# Designing a minibinder for a bacterial 4Fe-4S ferredoxin-type domain-containing protein

Target: MNRLIFHPNLCVGCFACELACKGEHQLPSGIRWIQVERVERIAGEGKPQLSFQLRVCQHCESAPCVPACPVGAIFQKKGGFILLDGEKCNGCQECLNACPWRAIAFDSARQTASKCNLCVHQAKPRCVTYCPSGALTLALPFDSGLGLPSSEKKSEGNNAQ

Starting binder: MNFEELFKELEKFKKEFKKASDKEKAKIAKKYIKKLAKKYPGIGGVSAEDLAAIIIINYGKKNNGSAEDILKELGEDELKKAYDRIEKYR

In silico complex, binder last:
Amino acid sequence: MNRLIFHPNLCVGCFACELACKGEHQLPSGIRWIQVERVERIAGEGKPQLSFQLRVCQHCESAPCVPACPVGAIFQKKGGFILLDGEKCNGCQECLNACPWRAIAFDSARQTASKCNLCVHQAKPRCVTYCPSGALTLALPFDSGLGLPSSEKKSEGNNAQ
Amino acid sequence: MNFEELFKELEKFKKEFKKASDKEKAKIAKKYIKKLAKKYPGIGGVSAEDLAAIIIINYGKKNNGSAEDILKELGEDELKKAYDRIEKYR
């Protein structure tokens, strides 16, 4: 429901989202809740072609990390947020293995897992605020698609950019 | 940091960069790196100049622009140093 939307064609690979997240949540060096991955390829003309991929918690509707946690440290909050209580975490890392996005970080010094919480106590996630290109946006509360019959009135998300 | 002003300057950069010939794209990138670095402080110990350089050079690479020419104009060693500084804080 509430989730980050990444538009790779707009991403400029500045890492501002990582740095903003690290500062907001005081993450230690090497611990990333949001991670930009740089992918370089050689295009057919022999010139470098650069793209970026983003790794961050998707706040899944049926989050595998929740049942994987043996101590109940991971739970779904009202509004669709998947949260992790580091004080309950026993360090078993089952949630890291369960996450299909590999979006859960482990701090070996503290022996705890941690992950993106969508900056649940902020009006807007810091990573979205600091993205200079608009590649990272917050999805609005689920406008359910309860109107599932996609009768076309205006360009309503069927026009990719 | 005032990201609204940064975003507006980046939009100006994108418009000017798209309109420019391939020969001029590197000069426009260099101009905006200096302009952004003057206006905006860095993030998390990473300088505004490093951030501006990475943003603009990667934008050029990504848009099939003169990324090679931008790298020649700015120096590939300086971009590598900027990435190394950011990696330290990531």

All structures here are computed, and each effect on binding is a prediction from the modelled interface, not a measurement.

## I43W/Y83L

Binder I43 packs on target L19, and binder Y83 on target F15 and R38. What follows from enlarging the first and shrinking the second?

Result: Predicted binding is about the same, so the starting design remains the running best. In a shifted pose, W43 adds target F15 and L83 moves to target L50, while binder N58 loses its hydrogen bond to target V12. Gains and losses may cancel.

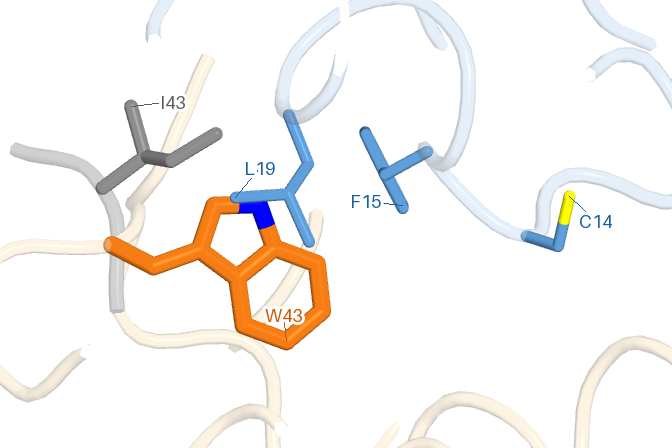
I43W beside target C14, F15 and L19, with the old side chain overlaid in gray, the new one orange and the target blue. Each close-up shows one of several predicted models, with close polar atoms joined by dashes; some don't hold up in repeat predictions, and the text doesn't count them.

## I55L/Y83L

Binder I55 rests against target V12 and C14. How does its isomer leucine fare, again with Y83L?

Result: The variant is predicted to bind about as well and is not kept. Neither leucine holds a steady contact, but the pose shifts and binder L10 and F17 reach the target, perhaps compensating.

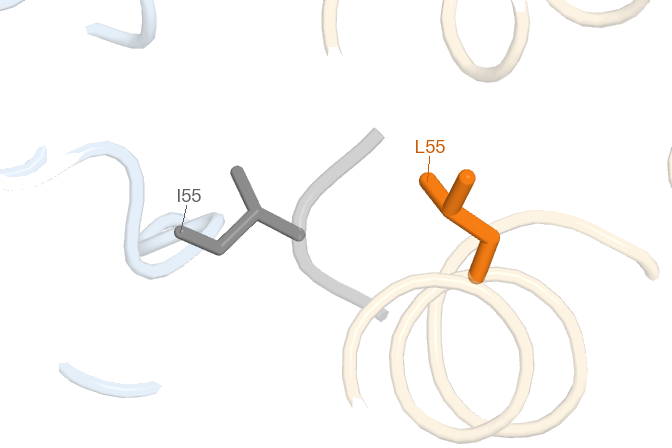
I55L, with no target residue near enough to draw.

## K62I/R90H

Binder K62 hydrogen-bonds to the backbone of target P8 and packs on N9, C11 and F52. Binder R90 packs on target F15 and R32, forms a salt bridge with E18 and bonds to the V36 backbone. Can shorter side chains replace them?

Result: This is a poorer predicted binder, with no reliable pose. Isoleucine cannot form side-chain hydrogen bonds and histidine is mostly uncharged, so either substitution could be responsible.

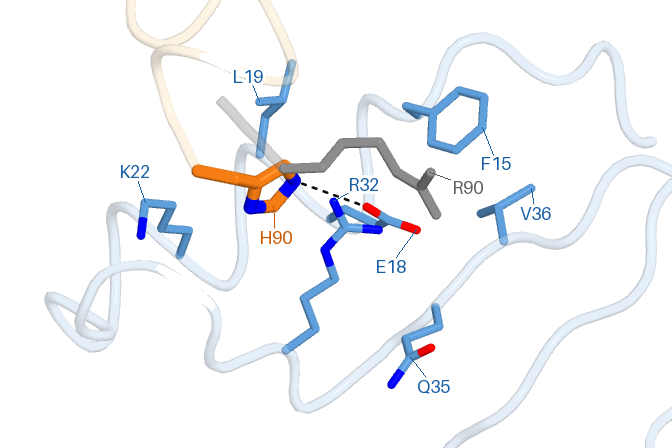
R90H near target F15, E18, R32 and V36.

## L10E/I54Y

Binder L10 only grazes target P132, and binder I54 skims target V12, G13 and C14. What do a charge and a ring do here?

Result: The variant is predicted to bind worse. Its placement is too uncertain for contacts to explain why.

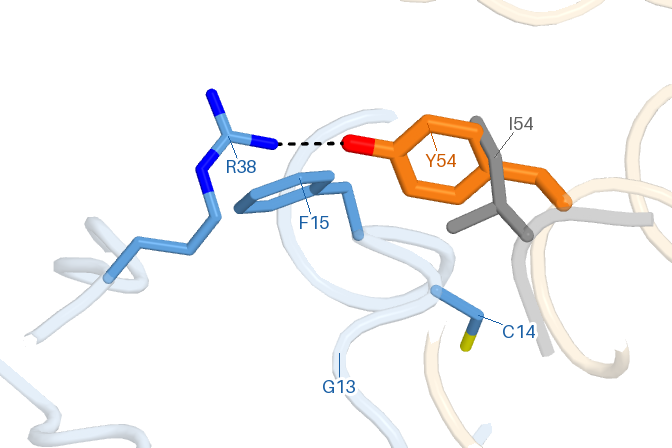
I54Y near target G13, C14, F15 and R38.

## K62Q/Y89F

Binder K62 bonds to the target P8 backbone, while binder Y89 brushes target L19 and K22. What happens when one loses its charge and the other its hydroxyl?

Result: Predicted binding is better, and both substitutions enter the running best. Q62 hydrogen-bonds to the target C11 backbone, while F89 remains peripheral. The pose shifts, bringing binder I43 onto target Y130 and binder I55 onto P132. A neutral amide may suit this backbone, though neither substitution is tested alone.

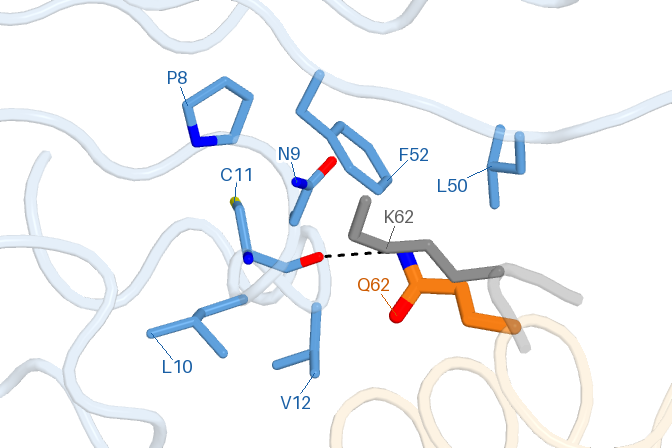
K62Q among target P8, N9, C11 and F52.

## F3W/I43F

Binder F3 packs on target Y130, and binder I43 now lies against target A16, L19 and Y130. Is there room for larger aromatics?

Result: The pair gives a poorer predicted binder, docked differently. W3 moves to target K22, G23 and Q26, and F43 keeps only L19. The added bulk may not fit the previous arrangement.

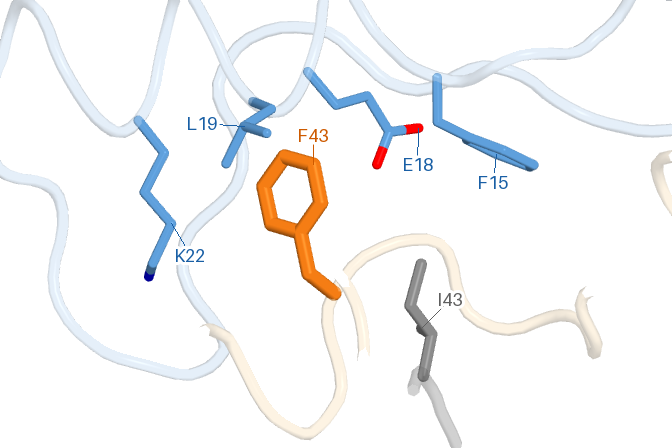
I43F near target F15, E18, L19 and K22.

## F7R/K12E

Binder F7 makes only glancing contact with target P132, and binder K12 has no steady partner. How does changing the charge at both sites play out?

Result: The variant is predicted to bind better and becomes the running best. R7 hydrogen-bonds to the backbones of target V128 and C131, while E12 stays off the target. Arginine's reach toward backbone carbonyls is a plausible reason, but E12 could contribute indirectly.

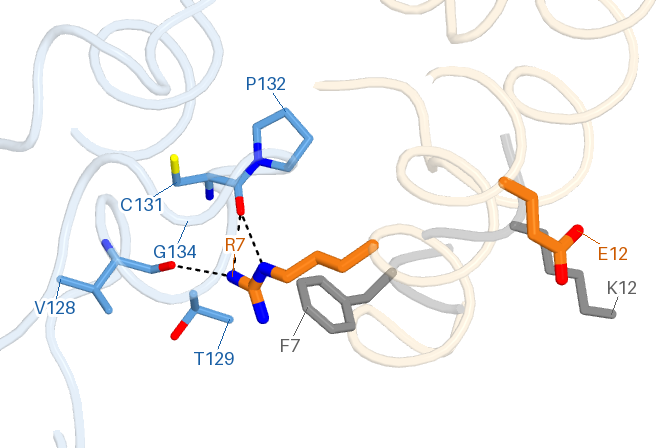
F7R/K12E, with target V128, T129, C131, P132 and G134.

## G60D

Binder G60 sits in the third helix without a steady target contact. Does a substitution there matter?

Result: It makes a better predicted binder and is carried forward. D60 has no steady partner on the target either, but binder N58 regains packing on target F52, while binder Q62 loses a bond to the L50 backbone. Replacing flexible glycine may steady the helix, though the contacts leave the cause open.

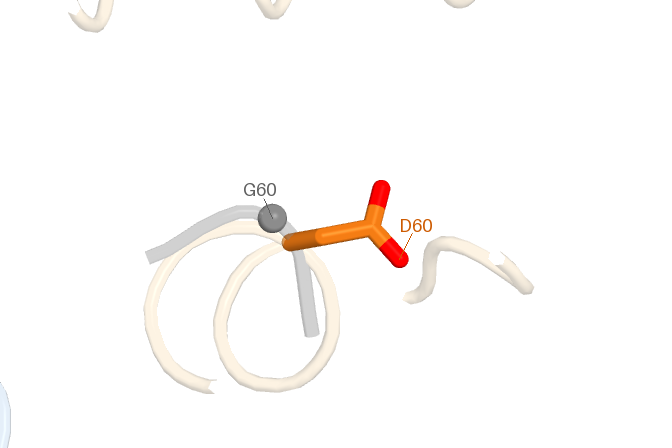
G60D, with no target residue close enough to show.

## R90E

Binder R90 packs on target F15 and R32 and pairs with E18, yet shares R32's positive charge. What does reversing its charge do?

Result: The variant is predicted to bind far worse. The pose shifts, and E90 makes only a backbone hydrogen bond with target G30. The packing and the E18 salt bridge apparently outweigh any repulsion from R32.

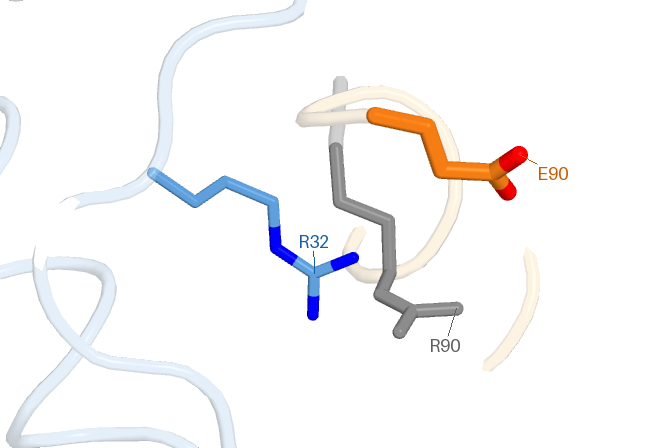
R90E beside target R32.

## I55F/Q62M

Binder I55 packs on target V12 and C14. Binder Q62 bonds to the target C11 backbone and touches L50 and F52. Does this patch take more hydrophobic bulk?

Result: This is a much poorer predicted binder. F55 trades target C14 for P132 and S133, and M62 packs on C11, V12, L50 and F52 without the hydrogen bond. Extra packing may not repay that loss, or the ring may fit badly.

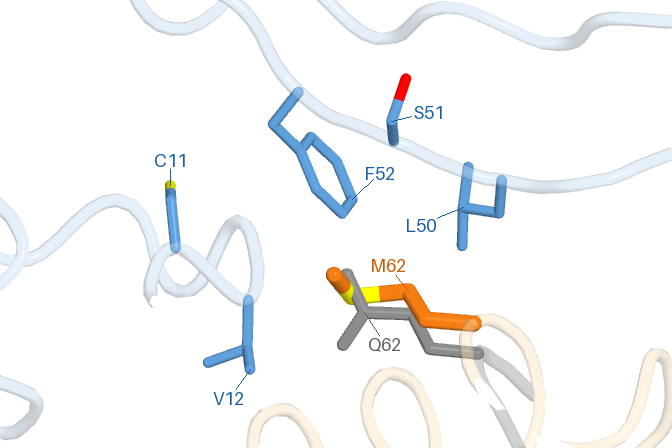
Q62M against target C11, V12, L50 and F52.

## F89M

Binder F89 lightly touches target L19 and K22. What changes with a flexible chain in place of the ring?

Result: Predicted binding is essentially unchanged, and F89 stays. M89 brushes the same residues, suggesting that this position contributes little.

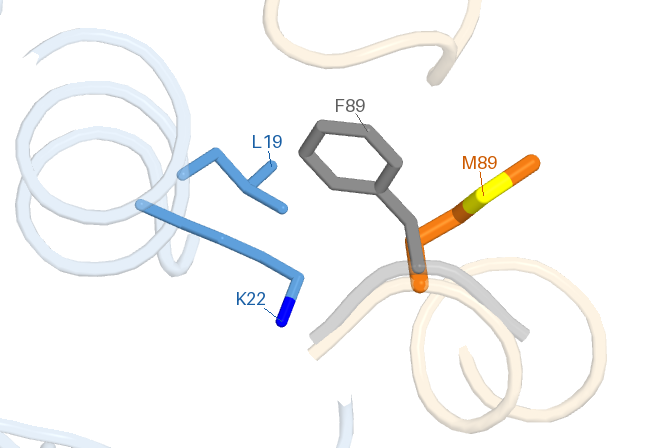
F89M near target L19 and K22.

## K61H/I86E

Binder K61 forms a salt bridge with target E40 and packs on L50, close to the positive R38. Binder I86 rests on target F15. How do histidine and glutamate compare?

Result: Together they are predicted to bind far worse. H61 keeps L50 and hydrogen-bonds to R38 but lacks the salt bridge, and E86 leaves F15. Either loss could account for the drop.

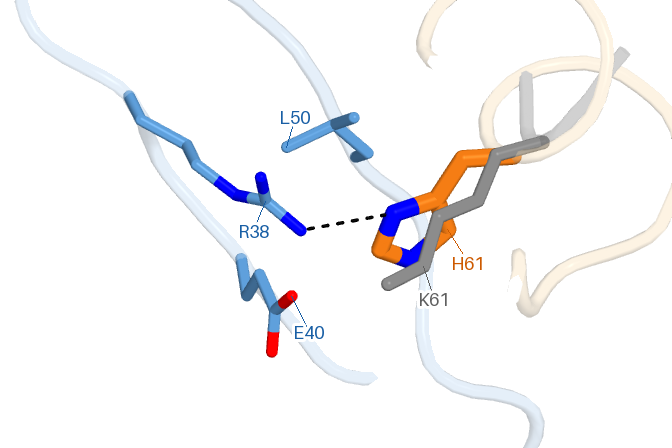
K61H with target R38, E40 and L50.

## N58Q/K61R

Binder N58 hydrogen-bonds to target R38 and the V12 backbone and packs on L50 and F52, beside binder K61 and its bridge to E40. Can longer relatives do the same jobs?

Result: The variant is a far poorer predicted binder. Q58 merely packs on V12, and R61 has no steady contact. Length and shape seem to matter here even when the chemistry is conserved.

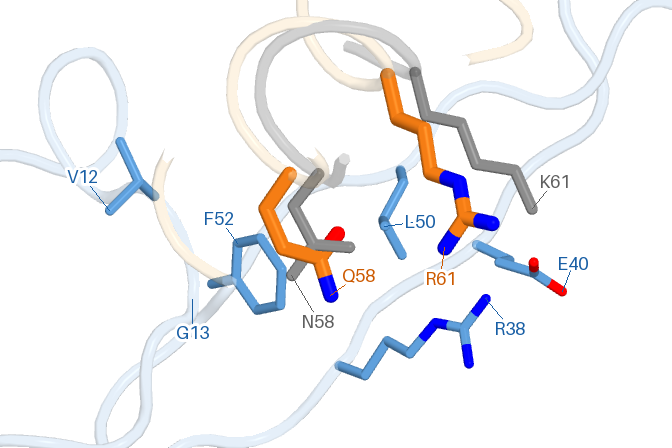
N58Q/K61R with target V12, R38, E40, L50 and F52.

## F3D

Binder F3 now lies on target P132, S133 and G134. What does a small acidic residue do there?

Result: Predicted binding is worse. D3 gives up that packing for a salt bridge with target K124, which is probably worth less than the ring's coverage of the loop.

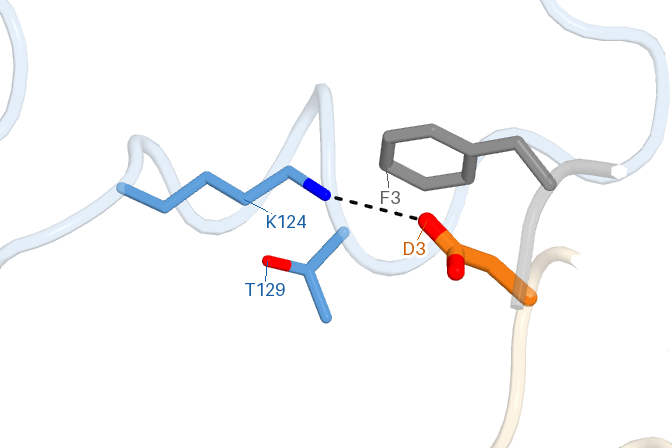
F3D near target K124 and T129.

## F3V/N58R

Binder F3 covers the target P132 loop, and binder N58 links target V12 and R38. What comes of shrinking one and lengthening the other?

Result: The variant is predicted to bind worse. V3 scarcely reaches the target. R58 keeps the V12 backbone bond but loses R38, L50 and F52, and binder K61 leaves L50. Valine may be too small, and arginine too long or too positive beside R38.

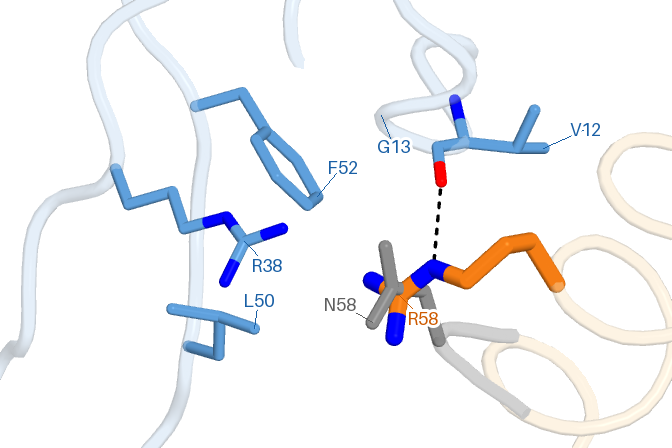
N58R with target V12, G13, R38, L50 and F52.

## What the target wants

The best design carries F7R/K12E/G60D/K62Q/Y89F. It has a confidently modelled interface and is predicted to bind far better than the start.

Final binder: MNFEELRKELEEFKKEFKKASDKEKAKIAKKYIKKLAKKYPGIGGVSAEDLAAIIIINYDKQNNGSAEDILKELGEDELKKAYDRIEKFR

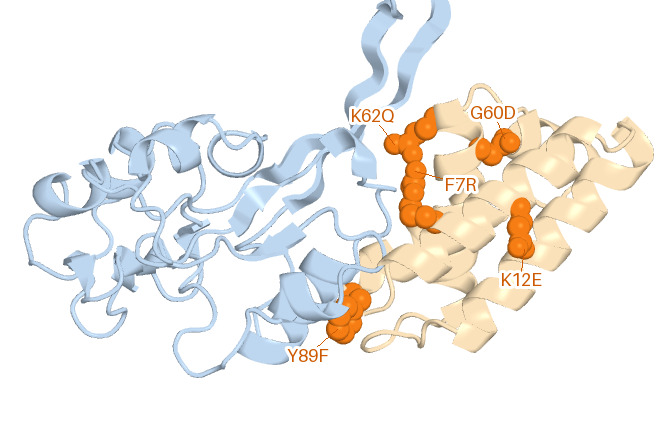
The final complex, with the target pale blue, the binder pale orange and the substituted side chains as orange spheres.

The predictions favor fitted polar side chains on the binder's third helix: N58 for target V12 and R38, K61 for target E40, and Q62 for the target C11 backbone. At the binder's end, they favor the long, positive R90, which reaches target E18 and F15.

Hydrophobic packing surrounds these bonds, with binder F3 on the target P132 loop, I43 on L19 and Y130, I55 on V12 and C14, and I86 on F15. Binder R7, E12 and D60 come from improved variants, though none is among the final model's main contacts. Position 89 tolerates methionine, and 83 accepts leucine in the pairs tried.

The clearest things to avoid are acidic residues at binder positions 3 and 90. Evidence from paired substitutions also argues against longer side chains at 58, replacing K61, hydrophobic residues at 62 and a charge at 86.